# Reviewing a nanobody interface on a YCII-related domain from Micromonospora

## The site and the starting design

This site posed a mixed chemical problem. Two helical stretches of the target offered a shallow run of greasy side chains, broken up by threonines and flanked by both acidic and basic residues. A binder had to cover the greasy parts without burying unpaired charge, and had to place its own charges opposite the right partners.

The target was a YCII-related domain-containing protein from Micromonospora, and the sequence shown may be one domain of it. The binder was a nanobody of 114 residues. No assay was run: the structures and every effect on binding described here were computed by models, not measured.

Target sequence: MRFILLKWLDGSGLPDISGWSVADIQRHSSYMDDVNRTIEATGELVSAHELAHPQQAIVVRADGSAPEVDALPAPGRHALAAYWLIDCTDHQRATEIATIISAAPGASALPLNHPIEVRPIMSWSTPMVDALPDWF

Starting nanobody: QVQLVESGGGLVQVGGSLRLSCVVSGSVSANAVIGWYRQAPGKRREMVADIFFFDITFYAGSVKGRFTISRDNAKKTSYLQMNNVKPEDTGVYYCRLRSEGSYWGQGTQVTVSS

This is the structural model for those sequences.
């Protein structure tokens, strides 16, 4: 089964790392690299990426309006910081993986316990011409 | 300051079982991750199993269902139970601890014979 794991910024913009030492930043990065390598080694990692700063986001609507630049951060509009696309047995396994990501070390090596959204990915296939439903 | 000592390696017949132990000495944080790695002759060191907090476990596909990682926090010991061993399981097995830093044991040889 496929799940997407979503790490959101806290709704106001950039994460607050002002209290972090250089060692704290390095420890966090090493932990996340180790987690990604571990999930990859089990065959459960499809892809994972950190996203660019929210100020680089553009919002596009097909209503003739110009693309919104500088759309994030904004009140009531959360910015995605990172995602993991995983392929695992079930929702319980996805929760275990999300737990490891959530507890990444922060300032003074204390776990962040950052919320990680776990959402199943709906699977669909393009119908083959020979396999179309009756109403085709 | 932190030291890891593996034991329990040796000769085992194909289809047999072996239990490796890793005793951790020194000061270790509660969030430490313990893993087992192996290196076969002419190959790079590869992950076998990891155990995270809440006993959340990860296994390489080649050992899943045959090997079980566990730990006993009171004894500061990790175990790798190797069942239904194959010739491909032959190699040097290393215990690894990840905490403030990364620490390795000296390794223990496992040889699977037919």
């Amino acid at each position: 089964m496929r799940f997407i794991l979503l790490k959101w910024l806290d709704g106001s913009g950039l994460p607050d790392i002002s209290g972090w030492s250089v060692a704290d930043i390095q420890r966090h990065s090493s932990y996340m690299d180790d987690v990604n390598r571990t999930i990859e080694a089990t065959g459960e990692l499809v892809s994972a990426h950190e996203l660019a700063h929210p100020q680089q986001a553009i919002v596009v609507r097909a209503d003739g309006s110009a693309p919104e630049v500088d759309a994030l951060p904004a009140p009531g509009r959360h910015a995605l910081a990172a995602y993991w696309l995983i392929d695992c047995t079930d929702h319980q396994r996805a929760t275990e993986i999300a737990t490891i990501i959530s507890a990444a070390p922060g300032a003074s090596a204390l776990p962040l316990n950052h919320p990680i959204e776990v959402r199943p990915i709906m699977s669909w296939s393009t119908p083959m011409v020979d396999a179309l439903p009756d109403w085709f | 300051q932190v030291q890891l000592v593996e034991s329990g390696g040796g000769l085992v017949q194909v289809g047999g079982s072996l239990r490796l132990s890793c005793v951790v000495s020194g000061s270790v944080s509660a969030n430490a991750v313990i893993g087992w790695y192996r290196q076969a002759p002419g190959k790079r060191r590869e992950m076998v199993a990891d155990i995270f907090f809440f006993d959340i476990t990860f296994y390489a596909g080649s050992v899943k269902g045959r090997f079980t990682i566990s730990r006993d926090n009171a004894k500061k010991t990790s175990y790798l139970q190797m069942n239904n061993v194959k010739p491909e399981d032959t190699g040097v097995y290393y215990c690894r601890l990840r905490s403030e830093g990364s620490y390795w044991g000296q390794g223990t040889q496992v040889t699977v014979s037919s």

Residues in both chains are numbered sequentially as shown, not by an antibody scheme.

In the starting model, the nanobody's CDR2 did most of the work. F52, F53, I56 and F58 covered a patch centred on the target's I100, with F58 also reaching T38, T42, R93 and I97. F54 lay against the target's T99. D50 hydrogen-bonded to T38, and the backbone of T57 hydrogen-bonded to R93. In CDR3, R98 and E100 formed salt bridges with the target's D34 and R27 respectively.

Each variant below was compared with the current lead, the best design up to that point. A variant became the lead only if its predicted binding improved; otherwise its changes were dropped.

## Y59G

Changing Y59 to glycine reduced predicted binding. This CDR2 residue sat at the rim of the interface, where the tyrosine made only marginal contact with the target's T42, and the glycine did no more. The direct contacts therefore do not explain the loss. One possibility is that removing the side chain left this stretch of the loop less well supported.

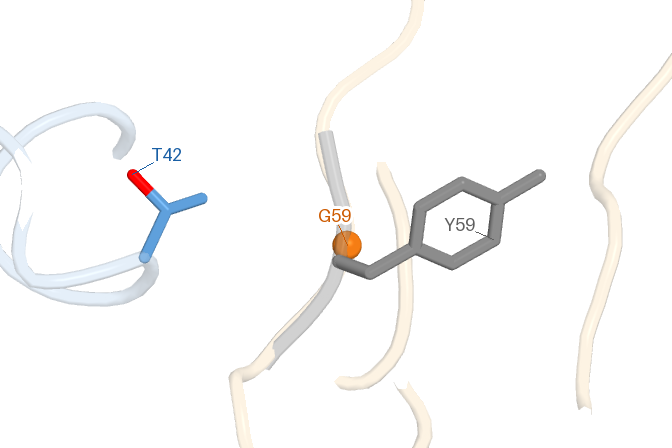
Y59G in close-up, with the old side chain in gray, the new one in orange and the target's T42 in blue. Only one of the repeated predictions is pictured each time, with dashes for its possible hydrogen bonds; the text goes by what most predictions agree on, which may be fewer bonds.

## F53H and I56T

This variant carried two CDR2 changes, F53H and I56T, and it scored below the current lead. F53 had lain against the target's T99, I100 and A103, and I56 against E96, T99 and I100. The model gave no reliable placement for the altered complex, so the new contacts cannot be described. Both changes put a more polar side chain on a largely greasy patch, which may be why the variant suffered, but the pair cannot be separated.

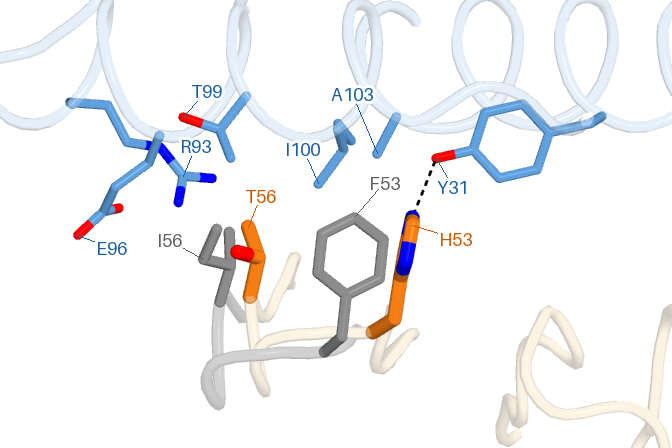
F53H and I56T in close-up, with the target's Y31, R93, E96, T99, I100 and A103.

## T57W

Replacing T57 with tryptophan made predicted binding much worse. T57, in CDR2, had held the target's R93 through a hydrogen bond from its own backbone, so its side chain was not the source of that bond. No trustworthy pose emerged for the variant. The likeliest reason is size: tryptophan is far bulkier than threonine and may not have fitted where the loop ran close to the target.

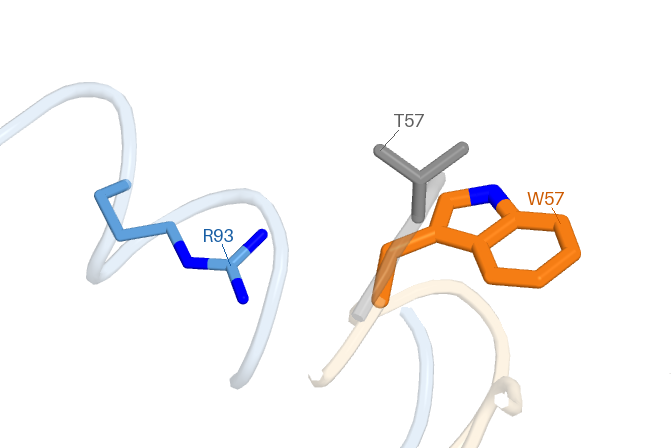
T57W in close-up, laid onto the earlier design's pose, with the target's R93.

## R98H

With R98 changed to histidine, predicted binding was essentially unchanged. The CDR3 arginine had formed a salt bridge with the target's D34. The histidine instead hydrogen-bonded to S30 and D34 and lay against both, while the nanobody's R96 picked up a salt bridge with D34. V33 and F52 also gained contact with the target's Y31. The new polar contacts plausibly made up for the lost salt bridge. With no gain to show, the arginine stayed.

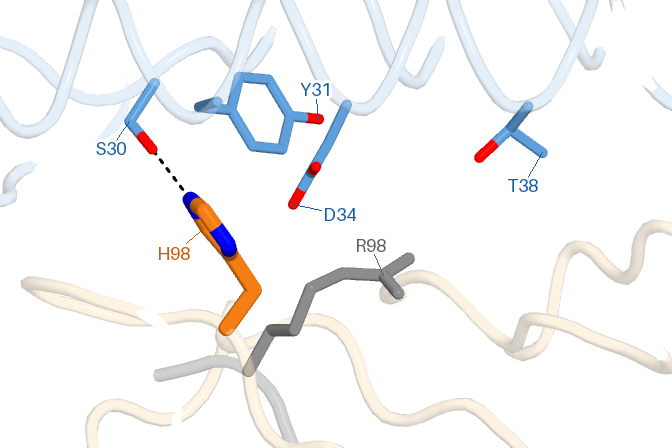
R98H in close-up, with the target's S30, Y31, D34 and T38.

## I56G

Cutting I56 back to glycine was strongly unfavorable, leaving the variant far below the current lead. The CDR2 isoleucine had covered the target's E96, T99 and I100, and the model found no dependable arrangement without it. Glycine has no side chain to fill that space, so the loss of greasy contact is a reasonable explanation.

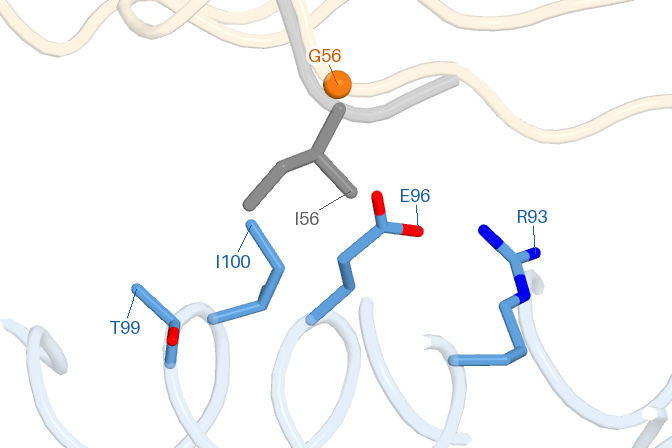
I56G in close-up, laid onto the earlier design's pose, with the target's R93, E96, T99 and I100.

## I56V and F58Q

Here two CDR2 changes were made together, I56V and F58Q, and the result was far inferior by the score. I56 had its contacts with the target's E96, T99 and I100, while F58 had the broadest footprint in the loop, touching T38, T42, R93, I97 and I100. The complex was not placed with confidence. Valine is only slightly smaller than isoleucine, whereas glutamine swaps an aromatic ring for a polar chain, so F58Q looks the more disruptive change. No variant tested that separately.

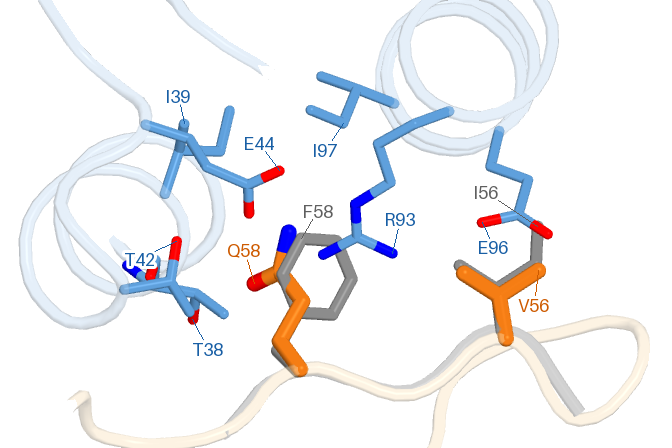
I56V and F58Q in close-up, laid onto the earlier design's pose, with the target's T38, I39, T42, E44, R93, E96 and I97.

## Y59V

Changing Y59 to valine improved predicted binding, and V59 was carried forward in the new current lead. The residue itself still only grazed the target's T42. The differences lay nearby: M47 now touched the target's T38, F52 reached Y31, and the backbone of G61 hydrogen-bonded to the backbone of A41. Since glycine had done worse here and valine did better, a compact greasy side chain seems to suit this rim position, perhaps by letting its neighbors settle closer.

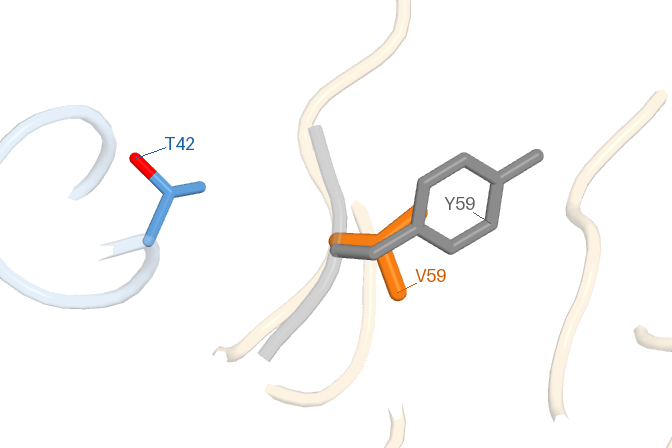
Y59V in close-up, with the target's T42.

## E100Y

Swapping E100 for tyrosine left predicted binding much reduced. In CDR3, the glutamate had formed a salt bridge with the target's R27. Tyrosine carries no negative charge to answer that arginine, which is a probable cause of the drop. The model did not settle on a pose for the variant, so whatever the tyrosine might have touched remains unknown.

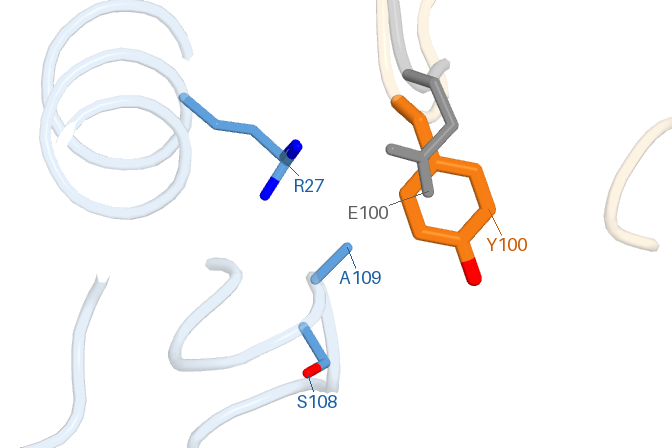
E100Y in close-up, with the target's R27, S108 and A109.

## F52I

Changing F52 to isoleucine gave a variant that scored far below the current lead. In that lead, this CDR2 phenylalanine lay against the target's Y31, V35 and I100. Isoleucine is also greasy, but it is smaller and has no aromatic ring, so it may have covered this patch poorly. Without a reliable pose, that remains an inference.

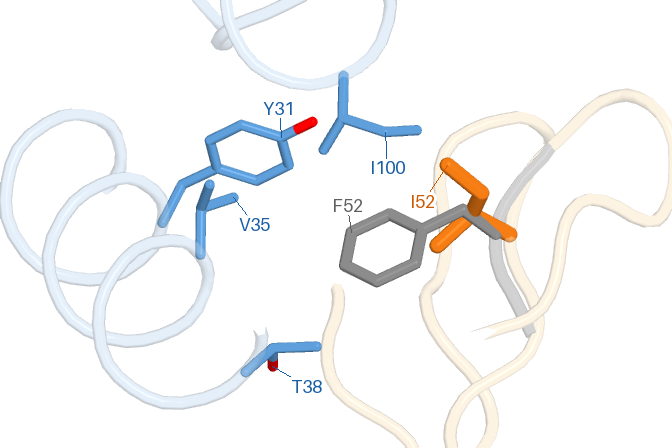
F52I in close-up, laid onto the earlier design's pose, with the target's Y31, V35, T38 and I100.

## F54E

Replacing F54 with glutamate improved predicted binding, and E54 joined V59 in the current lead. The CDR2 phenylalanine had rested on the target's T99; the glutamate kept no steady contact with the target. Elsewhere, N31 came against the target's P111 and the backbone of E100 hydrogen-bonded to R27, while F53 lost its contact with I100. These mixed shifts do not fully account for the gain. A charged side chain may simply be more at ease than a greasy one where little of the target covers it.

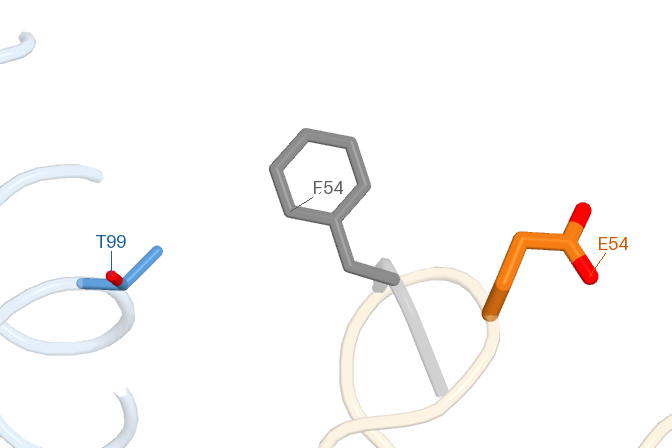
F54E in close-up, with the target's T99.

## F53M

Exchanging F53 for methionine reduced predicted binding. In the current lead, this CDR2 phenylalanine lay against the target's A103; the methionine moved its contact to T99 instead. Methionine is greasy but lacks the broad, flat ring, which might explain why it was a weaker substitute.

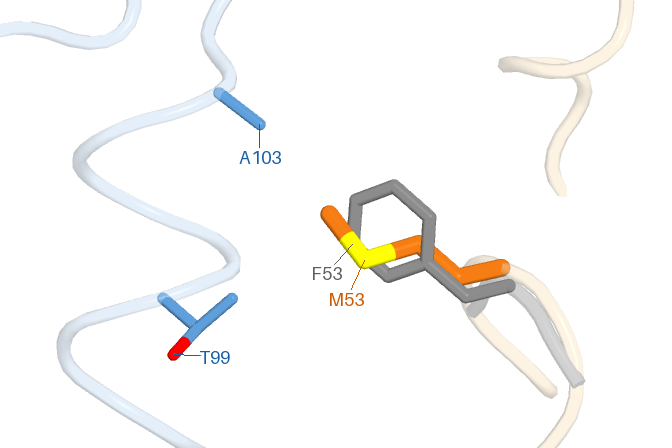
F53M in close-up, with the target's T99 and A103.

## D50Q and F58L

This variant combined two CDR2 changes, D50Q and F58L, and its predicted binding was far worse. D50 had both hydrogen-bonded to the target's T38 and lain against it, and F58 had covered T38, T42, R93, I97 and I100. No confident placement was found. Glutamine loses the aspartate's charge and leucine loses the aromatic ring; either could have hurt, and the test does not say which did.

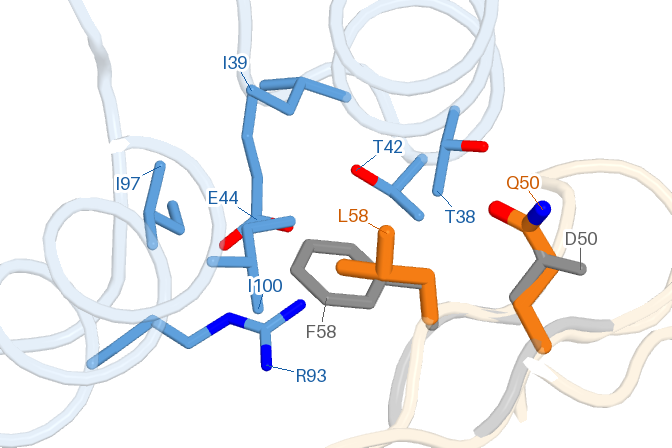
D50Q and F58L in close-up, laid onto the earlier design's pose, with the target's T38, I39, T42, E44, R93, I97 and I100.

## F52W

Changing F52 to tryptophan alone proved far inferior by the score. The new side chain still met the target's Y31, V35 and I100, but the whole nanobody shifted on its site. D50 no longer lay against T38, R96 lost its salt bridge with D34, and the backbone of E100 lost its hydrogen bond to R27. The larger ring may have forced that shift, at the expense of contacts elsewhere.

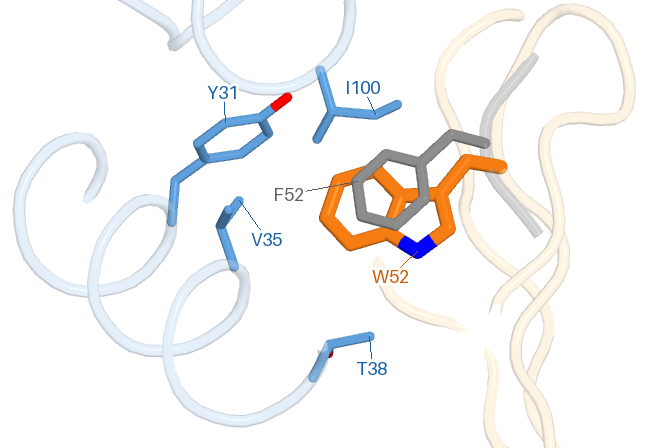
F52W in close-up, with the target's Y31, V35, T38 and I100.

## F52M

With methionine in place of F52, the variant again fell far short of the current lead. M52 kept only the target's I100, giving up Y31 and V35. F53 gained contact with T99 and I100, but N31 lost P111, D50 no longer lay against T38, and the backbone hydrogen bond from E100 to R27 disappeared. A flexible chain without a ring seems a poor replacement here, as isoleucine had been.

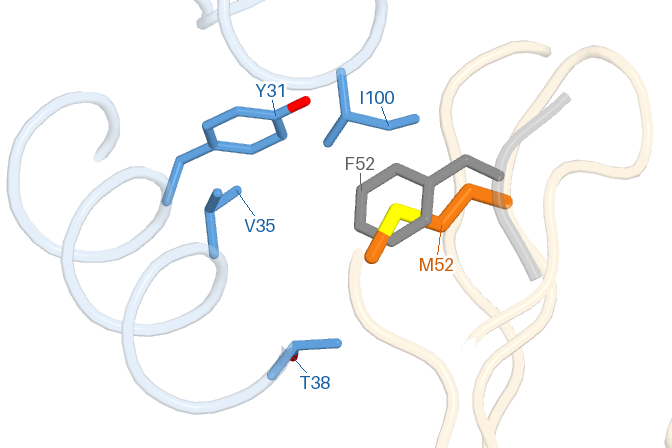
F52M in close-up, with the target's Y31, V35, T38 and I100.

## F52W and S102D

This variant paired F52W with a CDR3 change, S102D, and together they scored above the current lead. Both were carried forward alongside V59 and E54. W52 now lay against the target's Y31, D34, V35, T38 and I100, and F53 gained T99 and I100. In exchange, N31 lost P111, R96 lost its salt bridge with D34, and E100 lost its backbone hydrogen bond to R27. Neither S102 nor D102 held steady contact with the target, so the contacts do not show why tryptophan fared well with D102 and badly without it. S102D was never tested alone.

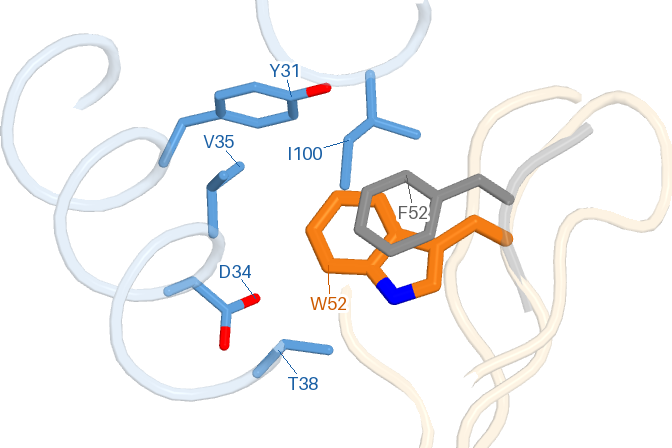
F52W in close-up, from the variant that also carried S102D, with the target's Y31, D34, V35, T38 and I100.

## V28I

Changing V28 to isoleucine left predicted binding about the same. This CDR1 residue had no steady contact with the target before or after, and the two side chains are similar in size and character, so a neutral result is unsurprising. Valine was kept.

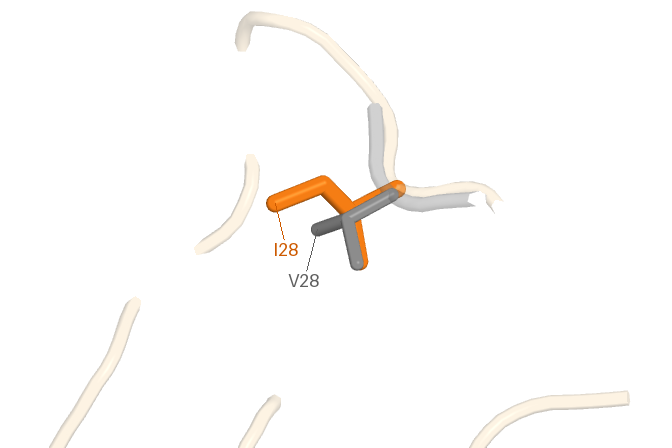
V28I in close-up, where no target residue is close enough to be drawn.

## The final design

The best design overall was therefore the lead carrying F52W, F54E, Y59V and S102D. Its predicted binding was far better than that of the starting nanobody, and its interface was modelled with confidence.

Final nanobody: QVQLVESGGGLVQVGGSLRLSCVVSGSVSANAVIGWYRQAPGKRREMVADIWFEDITFVAGSVKGRFTISRDNAKKTSYLQMNNVKPEDTGVYYCRLRSEGDYWGQGTQVTVSS

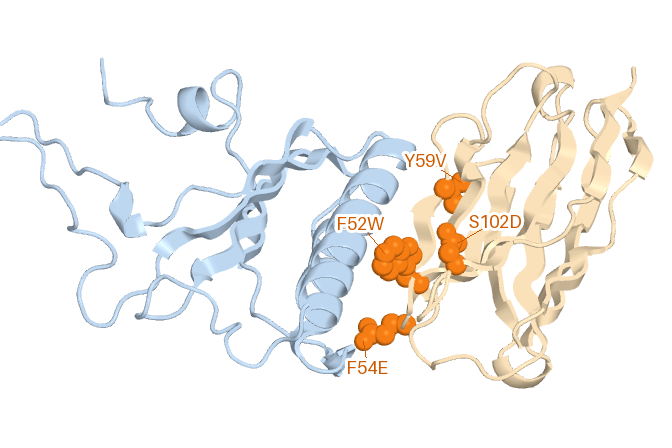
The whole final complex, with the target in pale blue, the nanobody in pale orange, and the side chains that differ from the start as orange spheres.

## What this target wants from a binder

The predictions favor a greasy, largely aromatic CDR2 set against the target's two helical stretches. Position 52 needs a large aromatic: isoleucine and methionine both did badly, and tryptophan paid off only alongside D102. Position 53 favors phenylalanine over methionine, and position 56 needs a real greasy side chain, since glycine was very costly. Phenylalanine at 58 has the widest reach, and both variants that replaced it fell far behind, though each carried a second change. The same doubt applies to D50, which holds the target's T38.

Charge belongs where it has a partner or sits in the open. At 98, arginine or histidine can serve the target's D34. At 100, glutamate is the safer choice over tyrosine, although its contact with R27 was no longer among those of the final model. At 54, glutamate was preferred to phenylalanine, and at 59 valine was preferred to both tyrosine and glycine.

What to avoid, on these predictions, is bulk at 57, where the backbone holds the target's R93, and trimming the greasy core around I100. The pairing of W52 with D102 is best kept intact until the two have been studied separately.